# Mutating an antibody Fv against density-regulated protein

The target was density-regulated protein: FFSFIGGRGQIKQKKKTVPQKVTIAKIPRAKKKYVTRVCGLATFDIELKEAQRFFAQKFSCGASVTAEDEIIIQGDFTDDIIDVIQEKWPEVDDDSIDDLGEVKK

The starting Fv, numbered sequentially along its heavy (H:) and light (L:) chains, was: VH: EVQLVESGGGVVQPGRSLRLSCAASGFTISSNDVHWVRQAPGRGLEWVAVIEDEKGEKHYVDSVKGRFTISRDNSKNTLYLQMNSLRAEDTAVYFCASHPERHPPLREYWGQGTLVTVSS VL: DIQMTQSPSSLSASVGDRVTITCRASQSIDSLLNWYQQKPGKAPNLLIFAASYLQSGVPSRFSGSGSGTEFTLTISSLQPEDFAAYYCLQLESDPWTFGQGTRLEIK

Co-folded model of the target and the binder:
Amino acid sequence: FFSFIGGRGQIKQKKKTVPQKVTIAKIPRAKKKYVTRVCGLATFDIELKEAQRFFAQKFSCGASVTAEDEIIIQGDFTDDIIDVIQEKWPEVDDDSIDDLGEVKK
Amino acid sequence: EVQLVESGGGVVQPGRSLRLSCAASGFTISSNDVHWVRQAPGRGLEWVAVIEDEKGEKHYVDSVKGRFTISRDNSKNTLYLQMNSLRAEDTAVYFCASHPERHPPLREYWGQGTLVTVSS
Amino acid sequence: DIQMTQSPSSLSASVGDRVTITCRASQSIDSLLNWYQQKPGKAPNLLIFAASYLQSGVPSRFSGSGSGTEFTLTISSLQPEDFAAYYCLQLESDPWTFGQGTRLEIK
Repeated sequence: FFSFIGGRGQIKQKKKTVPQKVTIAKIPRAKKKYVTRVCGLATFDIELKEAQRFFAQKFSCGASVTAEDEIIIQGDFTDDIIDVIQEKWPEVDDDSIDDLGEVKK
Repeated sequence: EVQLVESGGGVVQPGRSLRLSCAASGFTISSNDVHWVRQAPGRGLEWVAVIEDEKGEKHYVDSVKGRFTISRDNSKNTLYLQMNSLRAEDTAVYFCASHPERHPPLREYWGQGTLVTVSS
Repeated sequence: DIQMTQSPSSLSASVGDRVTITCRASQSIDSLLNWYQQKPGKAPNLLIFAASYLQSGVPSRFSGSGSGTEFTLTISSLQPEDFAAYYCLQLESDPWTFGQGTRLEIK
């Protein structure tokens, strides 16, 4: 009962100040060549190096962590990657993942 | 392990021909765009030609059109550059390069280069 | 053809300096630009693709920015191994064209 008063230490230390959101984009890198950008997996507490290895194996291609919450996968996997993510991490539901389409930045 | 190895360079007189080879291992050249890039001694890089992965479309820099032909032999996994009517300005180190699409390392690979000298 | 103008053509800097190299395109190339490093006697090595994406294995002190016609490569804290030539390449249209290069000398 004092432990519930001291339960401030039971409050989750991980406060989610950023919405849990994953974005997918297709980034041109040359004529008819693309990379697939995945941002936001860390908002679901997914370890980026584990995700990088998973994508590289799943798509038989290069993948790398390129920024704070960003993975680049060589190739255009935008048609398949949402299903692949949701199968591996079911907590990433339809409302939490958006395909931004082709992004030229 | 991906490797590109150029060969066939040498000293030739103007107007003569030479064929360069680029042997690839660790990936399939017919499934990827593969390029020739050259660099004259002490100078910058110049893109020369590409053969594209799917249909084998070929593109060239204007200065070599009609003289150079890029090709590949899929059974030998080897890229070629047939250079005809060579000129002094074709003197350069010639590199082959590719960025394999379906290869686990996300990386662009270059050969070591082979020197072509066109001199009287 | 799209002309790529690099500046400066050569540069001397000390270890630890911040270095910036610029490429300007004669027309918009969106973000279809690569940066390469080339050490003497070696093939070029890709540093940056699509203007700003770091190639795997390249140290994080390298970064790229820009779109349209103006692009920069930045080395945030110069190291002795960064002595090299640097080239930009536009990949928007045929023929693909390199900048003239920048020689970076470490003093």

All structures and binding effects described here were computed, not measured.

## H:H99L

H:H99L, applied to the starting Fv, yielded a tighter predicted binder. The histidine, in CDR-H3, had packed against R29 and Q74 of the target (whose residues carry no prefix) and formed a hydrogen bond to Q74. Leucine kept both packing contacts without the hydrogen bond, suggesting that a nonpolar fit mattered more here than a polar link. This variant became the baseline.

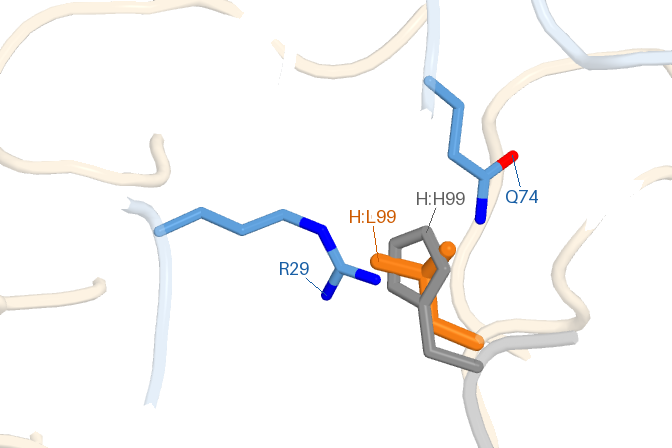
H:H99L is shown beside R29 and Q74, with the old side chain gray, the new one orange and target residues blue. These views use one predicted model apiece and draw its polar contacts as dashes; the text counts only contacts that most of the models share.

## H:P100W/L:S52L

Bearing H:P100W/L:S52L, the Fv was predicted to bind less strongly. In CDR-H3, tryptophan lay against R29 and Q74, but the backbone hydrogen bond from H:P100 to Q74 disappeared, as did the salt bridge from H:E101 to R29. In CDR-L2, leucine replaced a hydrogen bond to K105 with packing. The lost polar contacts may have outweighed the new packing, although neither mutation was tested alone. The baseline was kept.

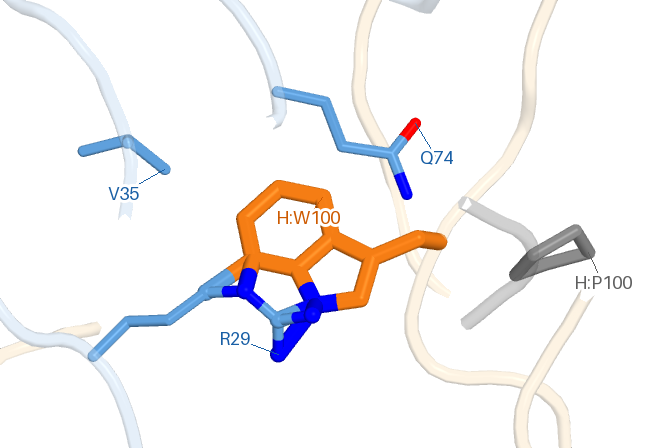
H:P100W is shown with target residues R29, V35 and Q74.

## L:S52R

The modelled interface after L:S52R was more stable. Serine in CDR-L2 had formed a hydrogen bond to K105, whereas the longer arginine reached E70 and made a salt bridge. It also approached the positive R37, but the attraction apparently outweighed that repulsion. L:S52R joined H:H99L in the baseline.

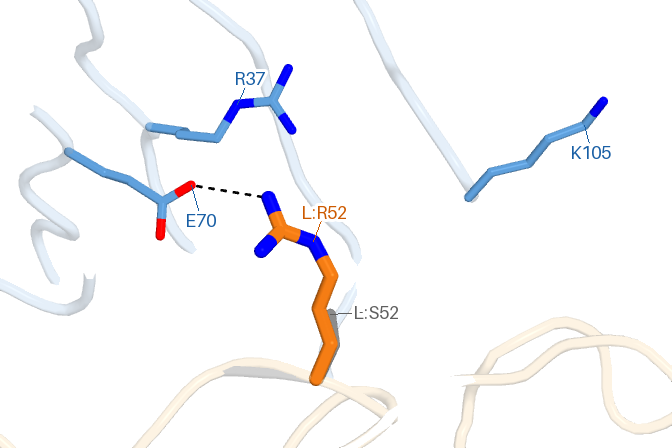
L:S52R is shown with target residues R37, E70 and K105.

## H:E54D

In the presence of H:E54D, predicted binding appeared unaffected. The CDR-H2 glutamate had made no consistent target contact, and the shorter aspartate only grazed K32. A close approach between the like charges of H:K55 and K32 disappeared without evident benefit. The baseline did not change.

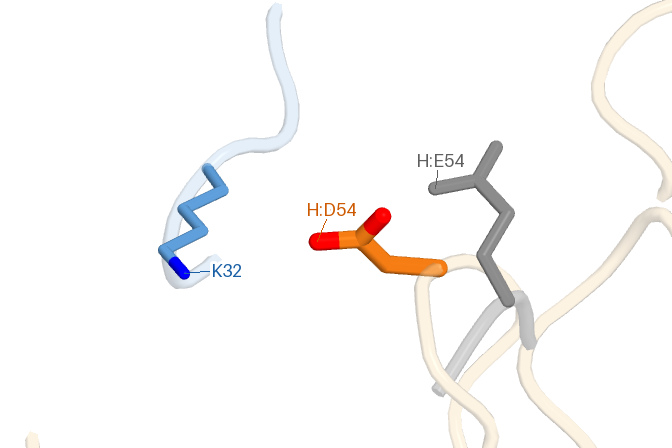
H:E54D is shown with target residue K32.

## H:D33E/H:L106E

H:D33E/H:L106E yielded a looser predicted binder. In CDR-H1, lengthening the acid reduced a salt bridge with K33 to simple packing. In CDR-H3, leucine had rested against G62 and Q74, while glutamate merely brushed G62. The H:P100 backbone bond to Q74 was also lost. Either mutation could have been responsible, and neither was retained.

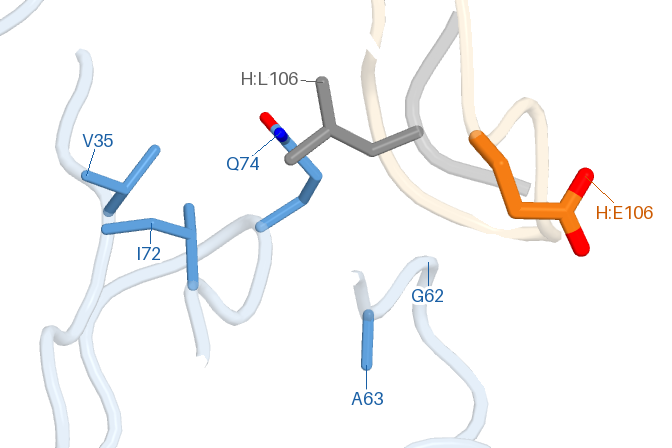
H:L106E is shown with target residues V35, G62, A63, I72 and Q74.

## H:R102P

Bearing H:R102P, the Fv was predicted to bind far less strongly. This CDR-H3 arginine had made only light contacts with F59, S60, C61, Q74 and F77, of which proline kept just Q74. The neighbours suffered too: H:L99 stopped packing against R29, H:E101 lost its salt bridge to R29, and H:P100 lost its bond to Q74. Proline restricts the backbone and lacks an amide hydrogen, so it probably reshaped the loop. Arginine was retained.

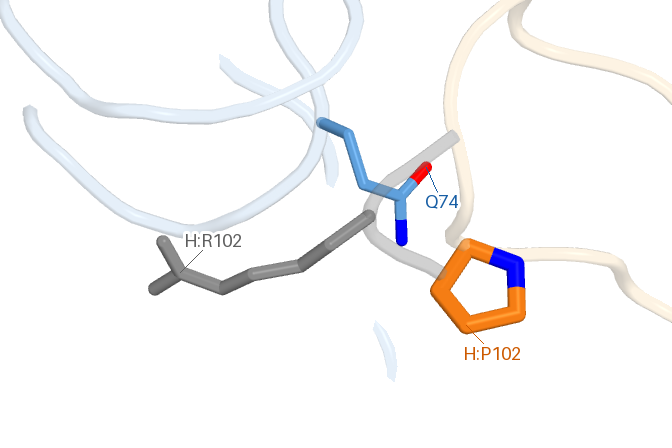
H:R102P is shown near target residue Q74, with the old binder laid onto the new pose.

## H:L106T

The modelled interface after H:L106T was much less stable. Threonine still packed against G62 but no longer against Q74. The H:P100 bond to Q74 vanished, along with packing between framework residue L:F49 and R29. A short, polar, β-branched side chain seemed a poor replacement for leucine, and the baseline stood.

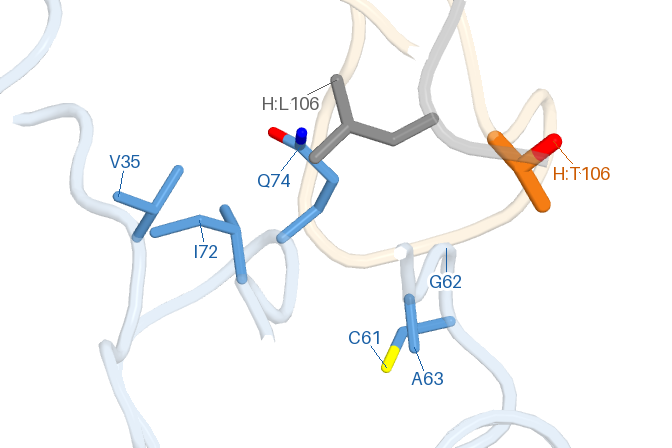
H:L106T is shown among target residues including V35, G62, I72 and Q74.

## H:L106N

In the presence of H:L106N, predicted binding appeared diminished. Asparagine, close to leucine in size, preserved the packing against G62 and Q74, yet the H:P100 backbone bond was again lost. Filling the space was apparently insufficient, which pointed to a need for nonpolar character. The mutation was dropped.

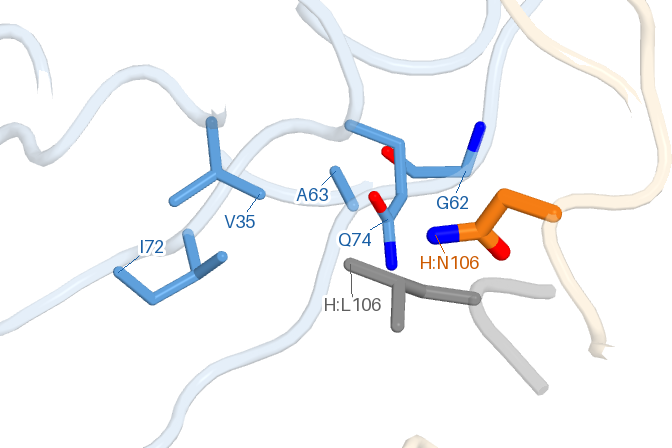
H:L106N is shown with target residues V35, G62, A63, I72 and Q74.

## H:H103Q/L:W96Y

H:H103Q/L:W96Y yielded a binder predicted to be about equivalent to the baseline. In CDR-H3, glutamine skimmed C61, G62 and Q74 much as histidine had, though it no longer reached S60. In CDR-L3, tyrosine just touched K31, where tryptophan had had no lasting contact. Both side chains seemed peripheral, and neither mutation was carried forward.

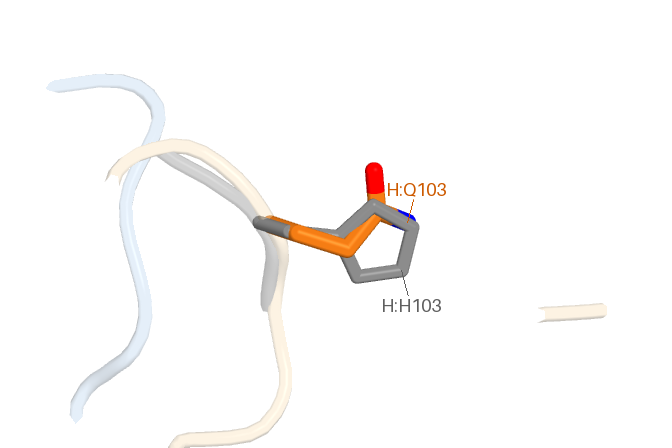
H:H103Q is shown with no target residue close enough to be drawn.

## H:L106S

Bearing H:L106S, the Fv was expected to bind less strongly. Serine packed against C61 and Q74 instead of G62 and Q74, and the H:P100 bond to Q74 was once more absent. This supported the idea that a sizeable nonpolar residue helped seat CDR-H3. Leucine stayed in the baseline.

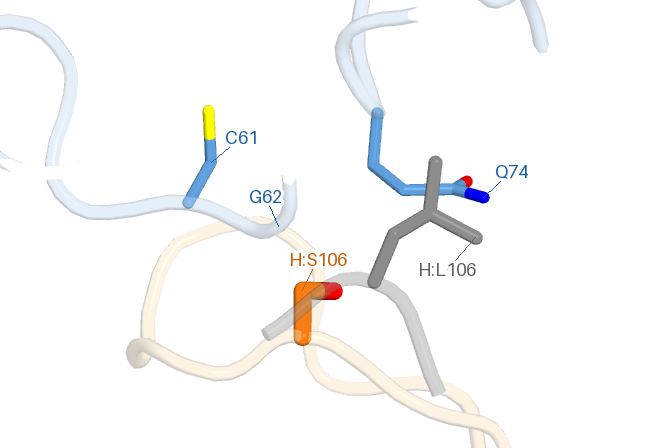
H:L106S is shown near target residues C61, G62 and Q74, with the old binder laid onto the new pose.

## H:E101D

The computed interface after H:E101D was less stable. The CDR-H3 glutamate had made a salt bridge to R29 and a backbone hydrogen bond to Q74. Aspartate still bonded to Q74 but lost the salt bridge, and L:F49 no longer packed against R29. With the charge unchanged, the shorter reach was the likely cause. The mutation was not kept.

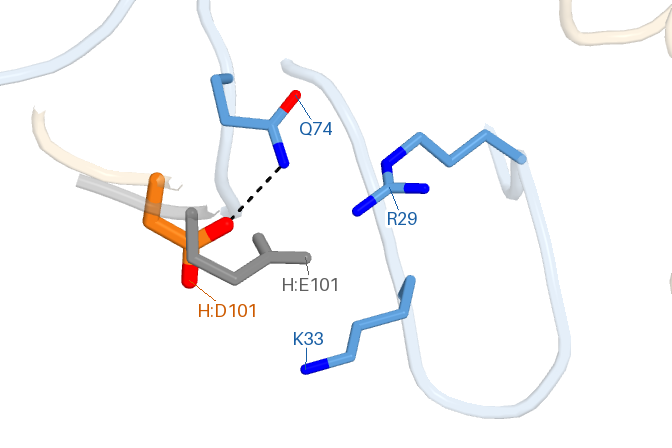
H:E101D is shown with target residues R29, K33 and Q74.

## L:S31R/L:L32Y

In the presence of L:S31R/L:L32Y, predicted binding appeared greatly diminished. In CDR-L1, serine had formed a hydrogen bond to the K104 backbone, and leucine had packed against P28 and R29. The variant could not be placed reliably on the target, so no new contacts could explain the result. Crowding by the larger side chains was one possibility. The baseline was kept.

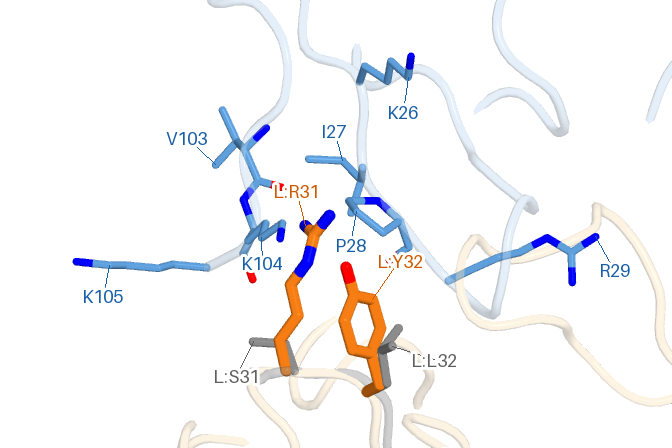
L:S31R/L:L32Y is shown laid onto the earlier design's pose, near target residues including P28, R29 and K104.

## H:L99D

H:L99D, applied to the baseline, yielded a looser predicted binder. Where leucine had packed against R29, aspartate formed a salt bridge with it, packed against K33 and made a hydrogen bond to Q74. However, H:D53 in CDR-H2 lost its salt bridge to K33. That loss, or the cost of stripping water from a carboxylate, may have exceeded the gains. Leucine, now preferred over two polar residues, remained.

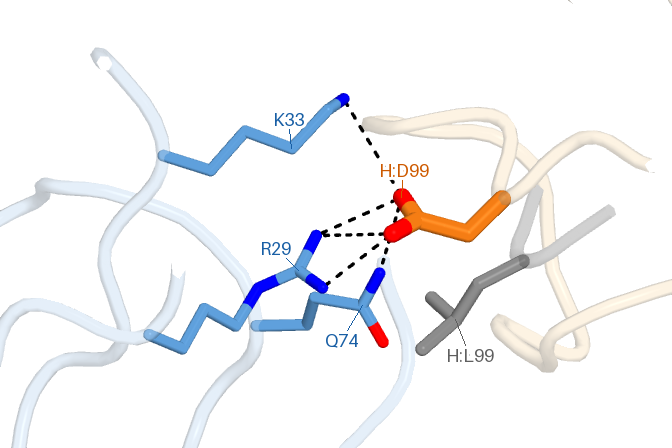
H:L99D is shown with target residues R29, K33 and Q74.

## H:E101Y/H:P105Q

Bearing H:E101Y/H:P105Q, the Fv was predicted to bind with essentially unchanged strength. Tyrosine gave up the R29 salt bridge but formed a hydrogen bond to K33 and packed against Q74. Glutamine, like proline, only brushed G62. Elsewhere in CDR-H3, new backbone hydrogen bonds joined H:H103 to G62 and H:P104 to A63. These gains may have offset the missing salt bridge, but the pair was not adopted.

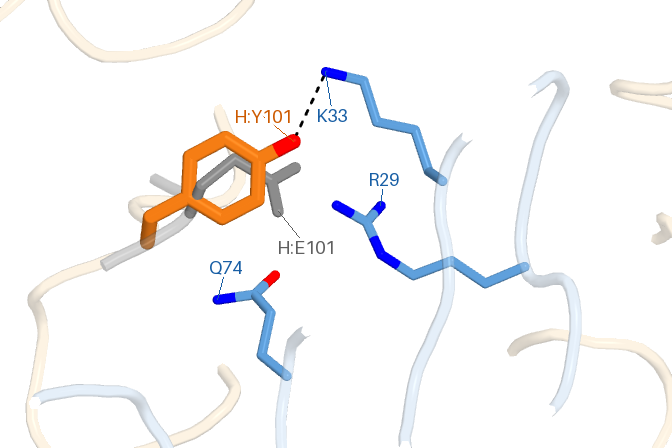
H:E101Y is shown with target residues R29, K33 and Q74.

## H:E54D/H:L106M

The modelled interface after H:E54D/H:L106M was more stable. Methionine kept leucine's contact with Q74 and exchanged G62 for R29 and V35, as its long, flexible, nonpolar side chain would allow. H:D54 now made a salt bridge to K32, which the glutamate had not. Because H:E54D alone had been neutral, methionine probably mattered, either directly or by enabling that bridge. Both mutations entered the baseline.

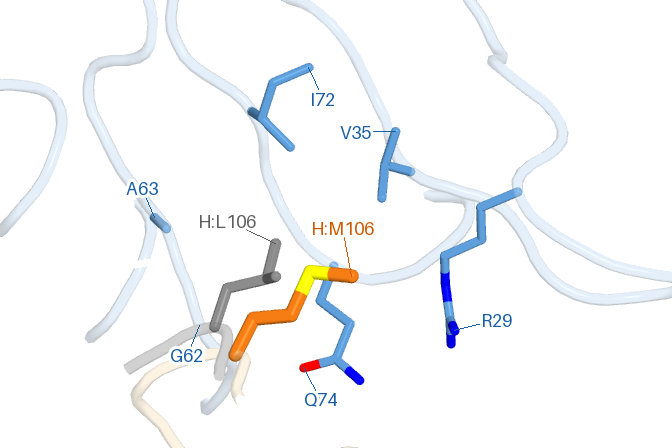
H:L106M is shown among target residues including R29, V35, G62 and Q74.

## H:M106Q

In the presence of H:M106Q, predicted binding appeared sharply diminished. Glutamine lay against G62 instead of R29, V35 and Q74, and both the H:P100 bond to Q74 and the H:E101 salt bridge to R29 were lost. Since glutamine and methionine are similar in length, polarity was the likely problem. Methionine was retained.

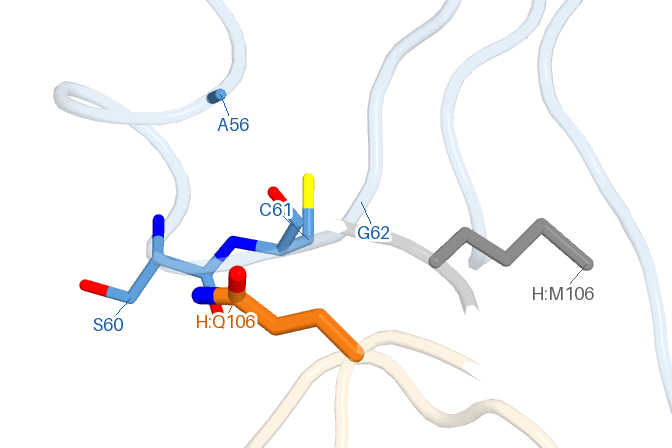
H:M106Q is shown near target residues A56, S60, C61 and G62, with the old binder laid onto the new pose.

## L:L32D

L:L32D yielded a far looser predicted binder. The CDR-L1 leucine had packed against P28 and R29, and with aspartate no dependable binding orientation emerged, leaving the new contacts unknown. Presumably an acid could not replace that nonpolar packing, despite the nearby arginine. The baseline was unchanged.

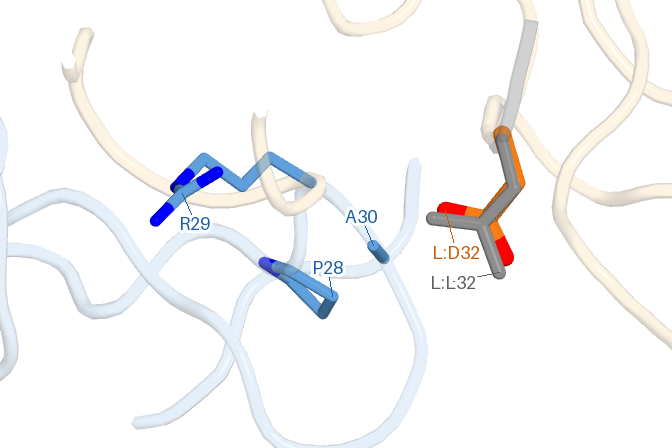
L:L32D is shown laid onto the earlier design's pose, near target residues P28, R29 and A30.

## H:E54D/H:H99L/H:L106M/L:S52R together

The best design carried these four mutations. It had a confidently modelled interface and was predicted to bind far better than the starting Fv.

Its sequence was: VH: EVQLVESGGGVVQPGRSLRLSCAASGFTISSNDVHWVRQAPGRGLEWVAVIEDDKGEKHYVDSVKGRFTISRDNSKNTLYLQMNSLRAEDTAVYFCASLPERHPPMREYWGQGTLVTVSS VL: DIQMTQSPSSLSASVGDRVTITCRASQSIDSLLNWYQQKPGKAPNLLIFAARYLQSGVPSRFSGSGSGTEFTLTISSLQPEDFAAYYCLQLESDPWTFGQGTRLEIK

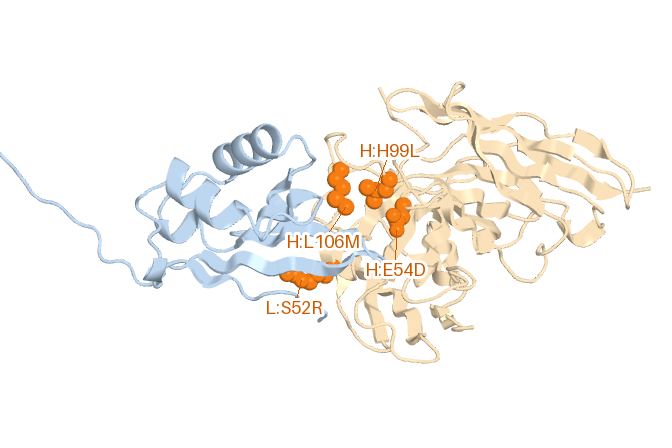
The whole final complex is shown with the target pale blue, the binder pale orange and side chains that differ from the start as orange spheres.

The predictions favored a binder that surrounded R29 with nonpolar side chains: H:L99, H:M106, L:L32, L:F49 and L:A50. Position H:106 suited methionine or leucine, and every variant with a polar residue there fared worse and lost the H:P100 backbone bond to Q74. H:R102 was also worth preserving, and in the final model it bonded to the F59 backbone and packed against F77.

Around this core, the models favored charges that could reach a partner: H:D53 with K33, H:D54 with K32, H:E101 with R29 and K33, and L:R52 with E70. The small L:S31 bonded to the K104 backbone, while the aromatic L:Y53 covered I27, R37, E70 and I72. The changes to avoid, by these predictions, were proline at H:102, a shortened acid at H:101, joint enlargement of L:31 and L:32, and polar or acidic replacements at H:99, H:106 and L:32, however inviting the target's positive charges looked.